# Mutating a nanobody against a bacterial thioredoxin domain-containing protein

The target was a bacterial thioredoxin domain-containing protein, possibly a single domain of it, and residues are numbered sequentially along each chain.

Target sequence: MNPVHTESNSMHLRNKFSLMLFYRDDNRESQAMRIVINEAVQQFELQKIISIEEVEFDRENELCLRYKIYGFPTLLVFVNQELVEKYYGQIQKNDIEKILHELIHN

Starting nanobody: QVQLVESGGGLVQAGGSLRLSCAASGSTSSIFGMGWYRQAPGKERELVAAINWYDGSTYYADSVKGRFTISRDNAKNTVYLQMNSLKPEDTAVYYCAAALLGSSSEYWGQGTQVTVSS

Co-folded model of the target and the binder:
């Protein structure tokens, strides 16, 4: 498998750390955050230890109810398939970098 | 800090309607979204409806789709829940919640009782 492309299967089952981003295709904040997250994972060379799953807000009502989602973007952070953090709305690149750093070093 | 005050609860016959209101005060510029939860006796609190504060997009629990409508008035920092075709199983304490931008923190109101008699 060449890791250049995002895999379509459930990535969180293969990795200790997972990110889930609730998004909408027509939302600029969602798109900006998708880009920043993927760039940060690549920059820190975390592609093999962090899974990223992108969930379209309007299509995944059960997940929105389960994780109490108030809109998009919303970022969920999982360790060993357990939700440990949730961030409402767009957060900046520096915040994402801090989250990733704390996740893998704590 | 955000404070939330619910109103509009009460007793209503099955098939009837109620409109709940939730006014937010304090540091309201950070509101990302608001929602309504309900908790029946002996059950866990469940999300009923949510609305994004900026674009007004909404979603609903399956049990209330087509009967309940969430709406907002950003100028008044207020969210509403229009509840139509009420059923006895809608009986619960209804709580307003606000989610704040950039944070996992939520703020909660004190709740308002809705009782639907058969």
């Amino acid at each position: 498998m060449n890791p250049v492309h995002t895999e379509s299967n459930s990535m969180h089952l293969r990795n200790k750390f997972s990110l889930m981003l609730f998004y909408r295709d027509d939302n600029r904040e969602s798109q900006a955050m998708r880009i920043v997250i993927n760039e940060a994972v690549q920059q820190f060379e975390l592609q093999k230890i962090i899974s990223i799953e992108e969930v379209e807000f309007d299509r995944e009502n059960e997940l929105c109810l389960r994780y109490k989602i108030y809109g998009f973007p919303t970022l969920l952070v999982f360790v060993n398939q357990e939700l440990v953090e949730k961030y409402y709305g767009q957060i900046q690149k520096n915040d994402i970098e801090k989250i990733l750093h704390e996740l893998i070093h704590n | 800090q955000v404070q939330l005050v619910e109103s509009g609860g009460g007793l209503v016959q099955a098939g009837g309607s109620l409109r709940l209101s939730c006014a937010a005060s304090g540091s309201t510029s950070s509101i990302f979204g608001m929602g309504w939860y309900r908790q029946a006796p002996g059950k866990e609190r469940e999300l009923v409806a949510a609305i994004n504060w900026y674009d007004g997009s909404t979603y609903y629990a399956d049990s209330v789709k087509g009967r309940f409508t969430i709406s907002r008035d950003n100028a008044k920092n207020t969210v509403y829940l229009q509840m139509n075709s009420l059923k006895p199983e809608d009986t619960a304490v209804y709580y307003c919640a606000a989610a704040l931008l950039g944070s996992s923190s939520e703020y909660w109101g004190q709740g308002t009782q809705v009782t639907v008699s058969s």

Nothing here was measured in an experiment: all structures and effects on binding are computed predictions.

Round 1. The nanobody received Y59->F in CDR2 and S105->G in CDR3. Y59 had packed against target F57, C64, L65 and I69 and hydrogen-bonded to the backbone of C64 and I69, while S105 only grazed target Y88. The pair was predicted to leave the stability of the complex about the same, and it was not kept. F59, lacking the hydroxyl, lost those bonds and rested on target F57, C64 and Y70, and G105 made no lasting contact. A new bond from nanobody N52 to the target Y70 backbone may have offset the losses.

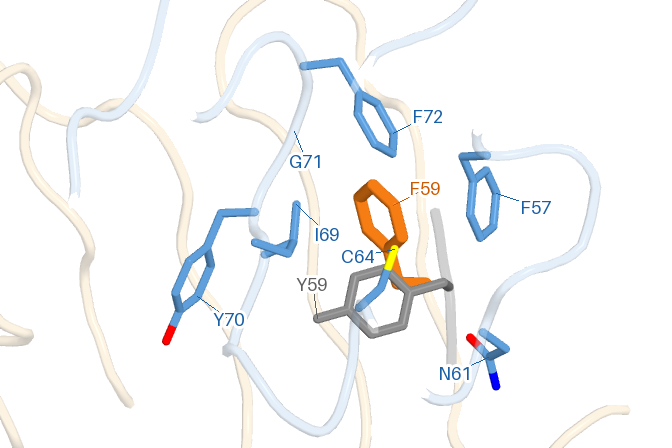
Y59->F near target F57, C64, I69 and Y70, with the old side chain gray, the new one orange and target residues blue. The close-ups each come from a single predicted structure, whose polar contacts are dashed; the text follows the consensus of the predictions, so the two can differ.

Round 2. A50->T in CDR2 was combined with A99->L in CDR3. Both alanines had lain against target Y70, and A99 also met target Y88. Together the mutations were predicted to destabilize the complex greatly, and no reliable binding pose emerged. The larger, branched side chains may have crowded the tyrosines, but their effects could not be separated.

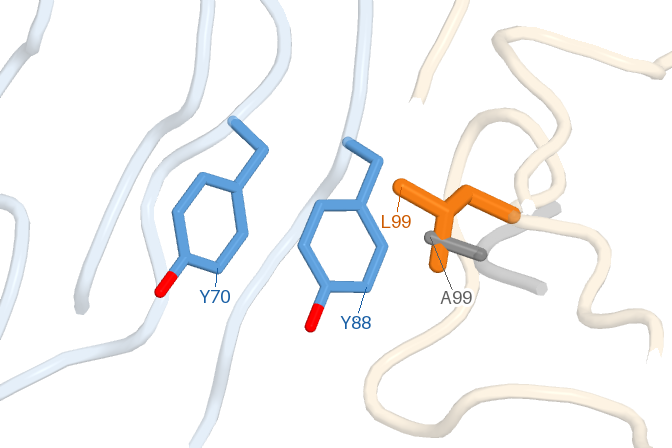
A99->L beside target Y70 and Y88.

Round 3. A99->W alone replaced the methyl group that sat against target Y70 and Y88. A large destabilization was predicted, with no trustworthy placement of the nanobody. Tryptophan can stack well with tyrosine, but this position probably had no room for its rings.

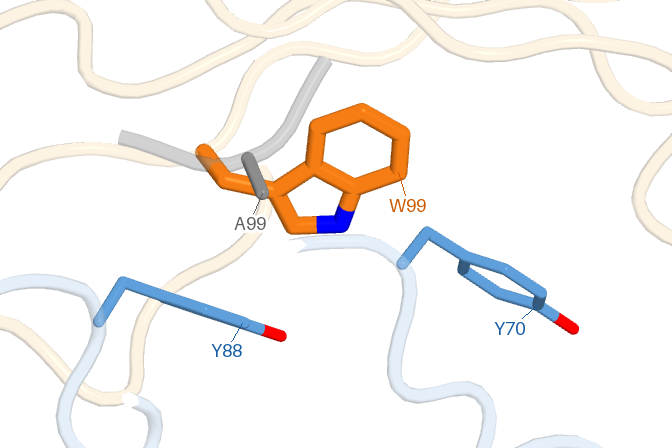
A99->W next to target Y70 and Y88.

Round 4. A99->R put a long, positively charged side chain at the same contact with target Y70 and Y88. This too was predicted to destabilize the complex severely, leaving the pose uncertain. The similar results with an aromatic and a charged residue suggested that size was the shared problem.

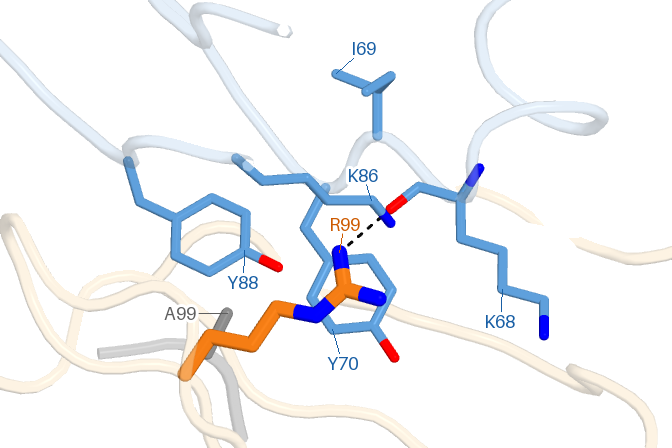
A99->R among target K68, Y70, K86 and Y88.

Round 5. G35->N added a polar side chain in CDR1, where the glycine had barely reached target Y70. The prediction was a much less stable complex with no dependable pose. So faint a contact did not explain the loss, though the glycine may have left space needed by the tyrosine or by neighboring nanobody residues.

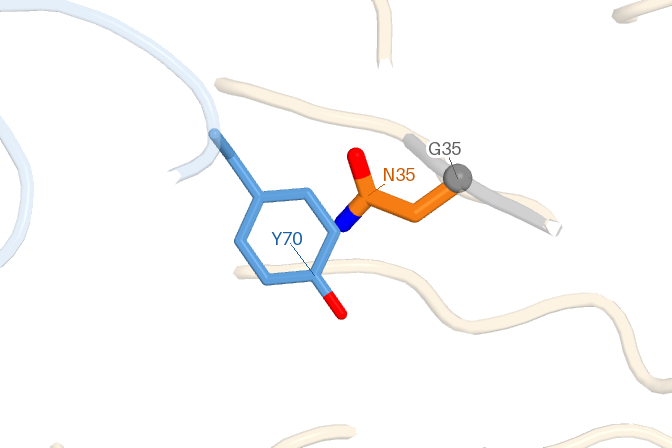
G35->N near target Y70, with the variant overlaid on the earlier design's pose.

Round 6. F32->V in CDR1 came with Y59->Q in CDR2. F32 had spread across target Y70, G71, F72, Y88 and G89, and Y59 had contacted the target patch around C64 and I69. Predicted stability fell sharply, and the binding pose could not be established. Removing both aromatic rings probably cost much packing surface, although neither mutation could be blamed individually.

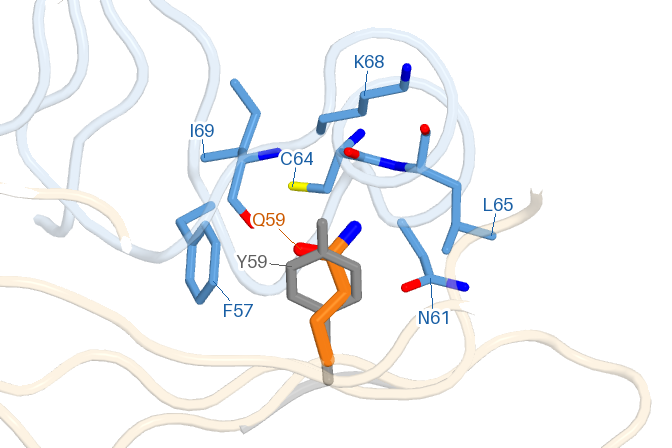
Y59->Q near target F57, C64, L65 and I69, with the variant overlaid on the earlier design's pose.

Round 7. E106->H altered a CDR3 glutamate that had packed on target Y70 and hydrogen-bonded to target Y88. It was predicted to destabilize the complex strongly, and no convincing pose was found. Histidine is shorter and lacks the negative charge, so it may have been a poor substitute in that hydrogen bond.

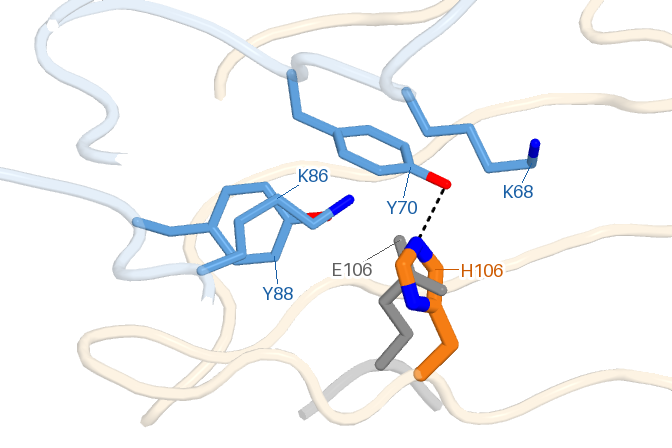
E106->H near target K68, Y70, K86 and Y88.

Round 8. L100->Q exchanged a hydrophobic CDR3 residue, only lightly in touch with target Y88, for a polar one. The mutation was predicted to stabilize the complex and was carried forward in the best design so far. Q100 itself still hardly touched the target. Elsewhere, nanobody L47 gained packing on target K68, S104 met target Y87, and N52 bonded to the target Y70 backbone, while E106 left Y70. The benefit was probably indirect, perhaps because glutamine suited an exposed position and let the loop settle differently.

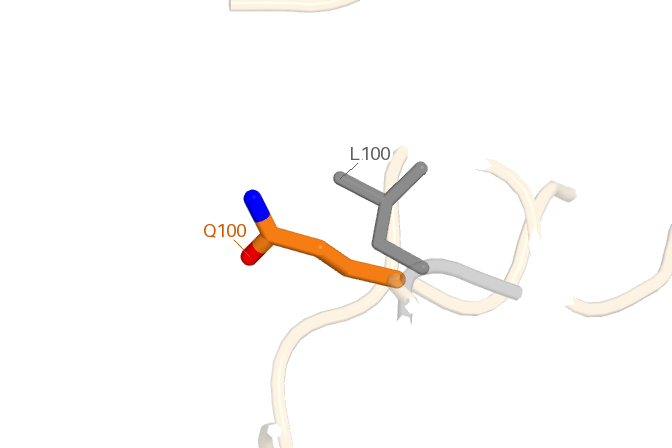
L100->Q, with no target residue close enough to be drawn.

Round 9. A99->G removed the nanobody methyl group lying against target Y70 and Y88. Compared with the Q100 design, this was predicted to destabilize the complex. G99 only brushed the tyrosines, and nanobody N52 lost its bond to the target Y70 backbone. Since larger residues had fared worse still, alanine appeared to fill a small space without crowding it.

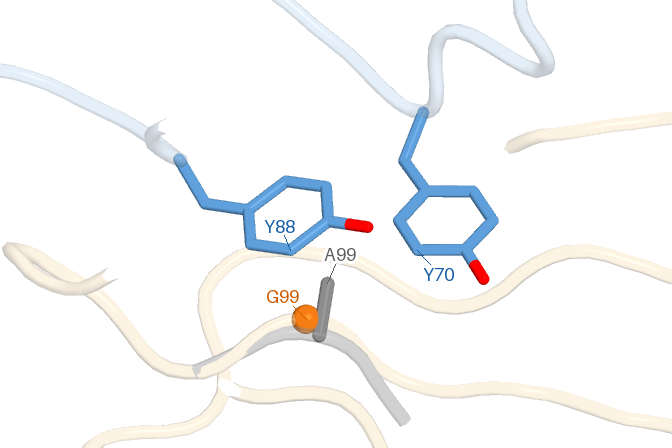
A99->G beside target Y70 and Y88.

Round 10. S104->L replaced a CDR3 serine that had hydrogen-bonded to target E85 and packed against E85 and Y87 on a target strand. A major loss of stability was predicted, with no reliable pose. Leucine's side chain cannot form hydrogen bonds, and its hydrophobic bulk probably sat poorly beside the charged glutamate.

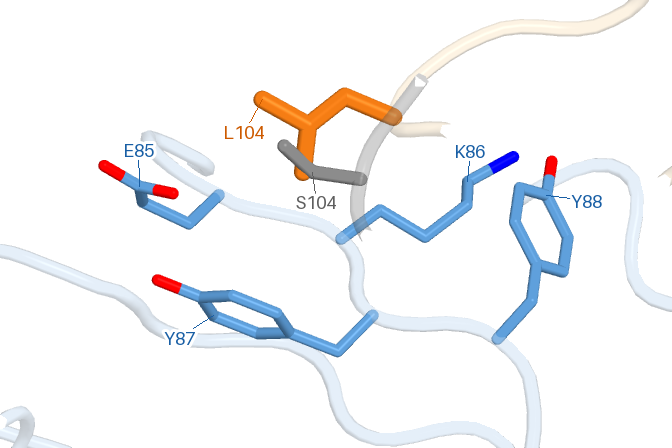
S104->L along target E85, K86, Y87 and Y88.

Round 11. I51->V in CDR2 was paired with L101->W in CDR3. Both old residues had been marginal, I51 skimming target Y70 and L101 skimming target Y88 and G89. The pair was predicted to stabilize the complex, and both mutations joined Q100 in the best design so far. V51 remained marginal, whereas W101 packed on target E29, G89 and Q90. The gain came despite nanobody Y37 and N52 losing hydrogen bonds to target Y70, and L47 leaving target L65. The broad tryptophan ring was the likelier contributor, though it was not tested alone.

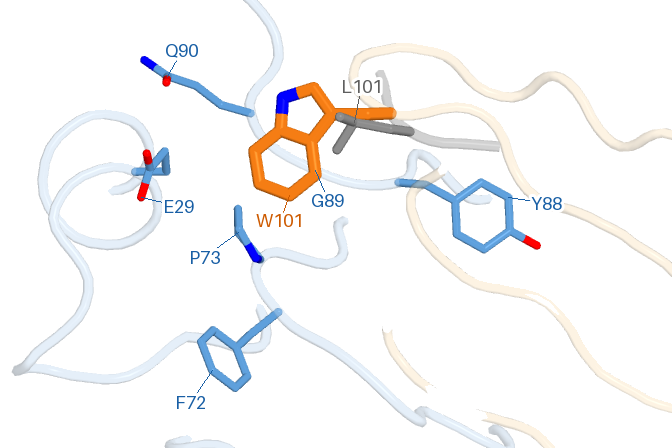
L101->W near target E29, G89 and Q90.

Round 12. F32->L and V51->L placed leucines in CDR1 and CDR2. F32 had covered the target's G71–F72 loop along with Y88 and G89, while V51 scarcely reached target Y70. The combination was predicted to be highly destabilizing, and the nanobody's placement became uncertain. Leucine may have failed to match the flat face of phenylalanine, but a disturbance at position 51 was also possible.

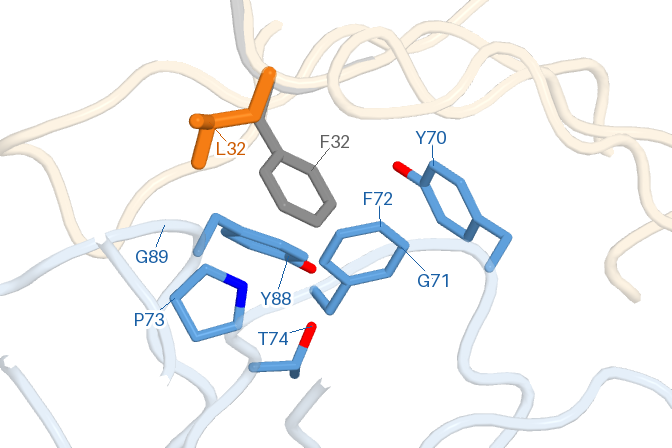
F32->L near target G71, F72, Y88 and G89, with the variant overlaid on the earlier design's pose.

Round 13. G102->E and S104->F both changed CDR3. G102 had formed a backbone-to-backbone hydrogen bond with target Y88, and S104 had bonded to target E85 and rested on Y87. The complex was predicted to become far less stable and had no credible pose. A side chain at 102 may have hindered the close approach of the backbones, while phenylalanine, like leucine before it, removed the hydroxyl at 104. Either could have been enough.

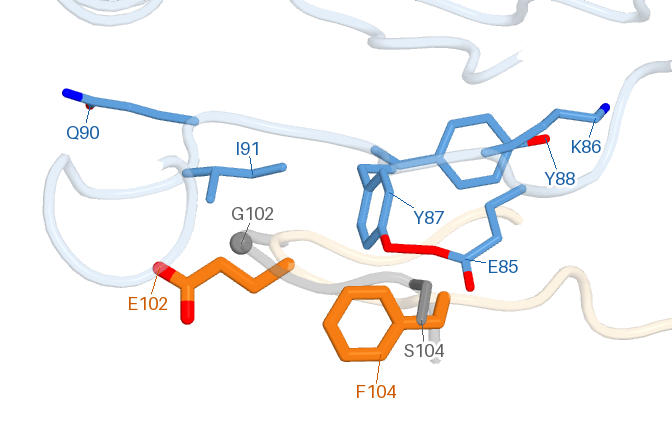
G102->E and S104->F near target E85, Y87, Y88 and Q90.

Round 14. A50->W greatly enlarged the CDR2 residue that packed on target Y70. It was predicted to stabilize the complex and was added to the best design so far. W50 still packed on Y70, probably over a broader aromatic surface. Nanobody N52 regained its bond to the target Y70 backbone, Y54 bonded to the target F72 backbone, and Y59 came to rest on Y70. Meanwhile, nanobody F32 left target Y70 and L47 left target K68. Unlike position 99, position 50 seemed to have room for a large ring beside this tyrosine.

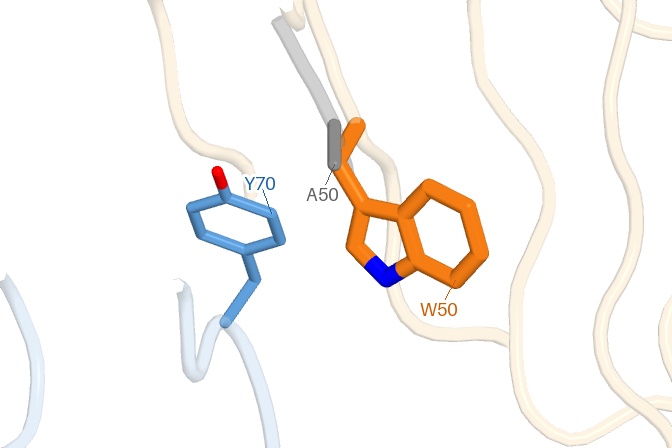
A50->W beside target Y70.

Round 15. F32->W was tried with Y59->F. In the W50 design, F32 had packed on target G71, F72, Y88 and G89, and nanobody Y59 on target R59 and Y70. The pair was predicted to destabilize the complex substantially. W32 kept the same partners, but F59 lost target R59, and nanobody W101 lost target G89 and Q90. The larger ring at 32 may have displaced W101, since both lay near G89. Y59->F had been tolerated in round 1, although in a different setting.

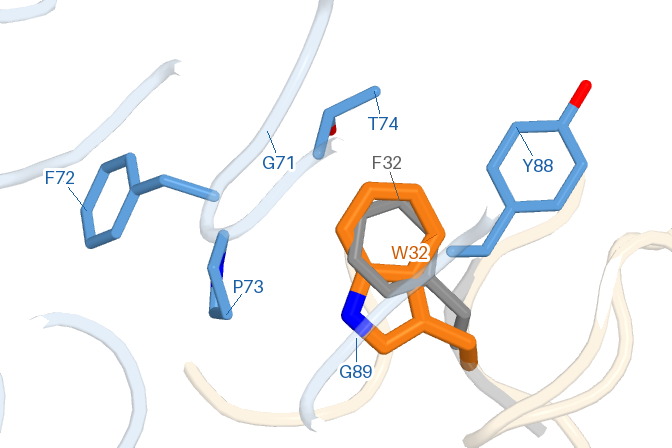
F32->W near target G71, F72, Y88 and G89.

Round 16. W50->D and W101->L removed the nanobody tryptophans that packed, respectively, on target Y70 and on target E29, G89 and Q90. A steep drop in stability was predicted, with no dependable pose. Leucine had supported a pose at 101 in earlier designs, so a charged aspartate against the Y70 ring was the stronger suspect, though the mutations were not separated.

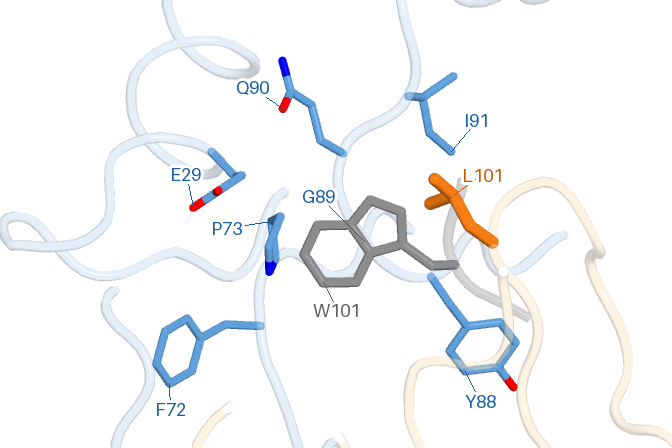
W101->L near target E29, G89 and Q90, with the variant overlaid on the earlier design's pose.

Round 17. Y59->I swapped the nanobody's aromatic contact with target R59 and Y70 for a branched aliphatic one. It was predicted neither to stabilize nor to destabilize the complex appreciably, so tyrosine stayed. I59 packed on the same target residues, suggesting that hydrophobic bulk sufficed here without a ring or hydroxyl.

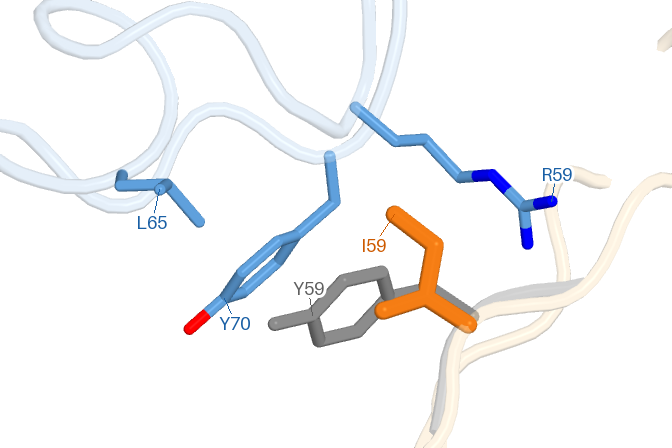
Y59->I near target R59, L65 and Y70.

Round 18. E106->Y replaced the CDR3 glutamate that hydrogen-bonded to and packed on target Y88. The mutation was predicted to destabilize the complex heavily, and no reliable pose remained. As with histidine, a rigid ring probably could not stand in for a flexible side chain ending in a carboxylate.

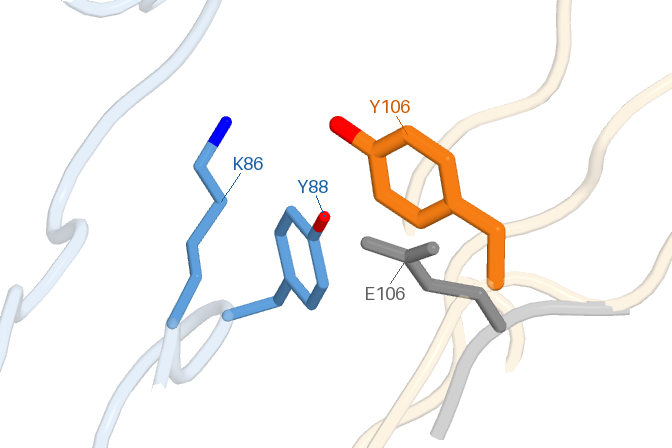
E106->Y near target K86 and Y88, with the variant overlaid on the earlier design's pose.

Round 19. F32->N and W101->N put small amides in CDR1 and CDR3. F32 had lain on target G71, F72, Y88 and G89, and W101 on target E29, G89 and Q90. The predicted result was a greatly destabilized complex whose pose could not be trusted. The asparagines probably left the surface around G89 poorly covered, though the share of each was unknown.

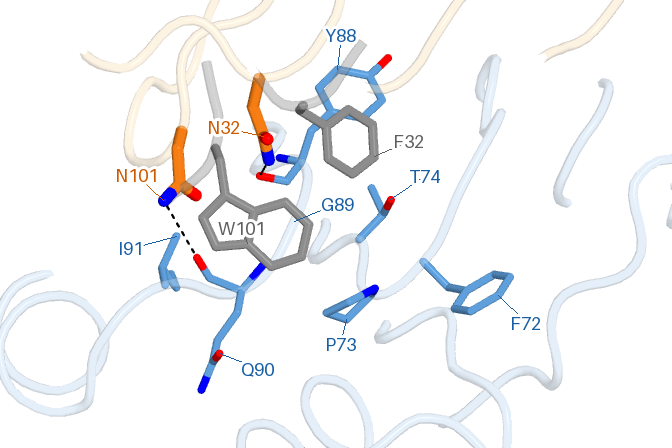
F32->N and W101->N near target F72, Y88, G89 and Q90.

The best design overall came from round 14 and carried A50->W, I51->V, L100->Q and L101->W. It was predicted to form a far more stable complex than the starting nanobody, with a confidently modelled interface.

Final nanobody: QVQLVESGGGLVQAGGSLRLSCAASGSTSSIFGMGWYRQAPGKERELVAWVNWYDGSTYYADSVKGRFTISRDNAKNTVYLQMNSLKPEDTAVYYCAAAQWGSSSEYWGQGTQVTVSS

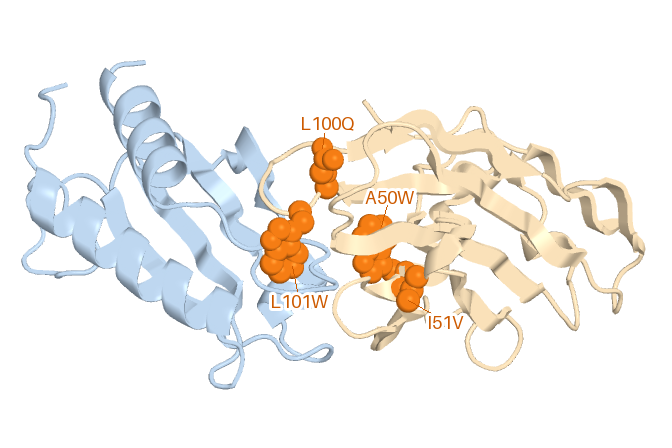
The whole final complex, with the target pale blue, the nanobody pale orange and the side chains that differ from the start as orange spheres.

The predictions favored a binder that gripped two parts of the target: the Y70–F72 loop and the stretch from E85 to Q90. At the loop, they favored tryptophan at nanobody position 50, packing on target Y70 alongside nanobody L47 and Y59, with N52 and Y54 bonding to the loop's backbone. Position 59 accepted isoleucine as well as tyrosine. Nanobody F32 bridged the two target regions, and every design that replaced it fared much worse, though always with a second mutation present.

Along the target strand, the predictions favored backbone pairing of nanobody G102 and S103 with target Y88, a small hydroxyl-bearing residue at 104 for target E85, and glutamate at 106 for target Y88. They also favored alanine at 99, glutamine over leucine at the barely contacting position 100 and, less certainly, tryptophan at 101 to cover target E29, G89 and Q90. They argued against enlarging or removing the A99 side chain, asparagine at 35, hydrophobic bulk at 104 and rings at 106. Large aromatic side chains appeared to help only where there was open target surface to cover.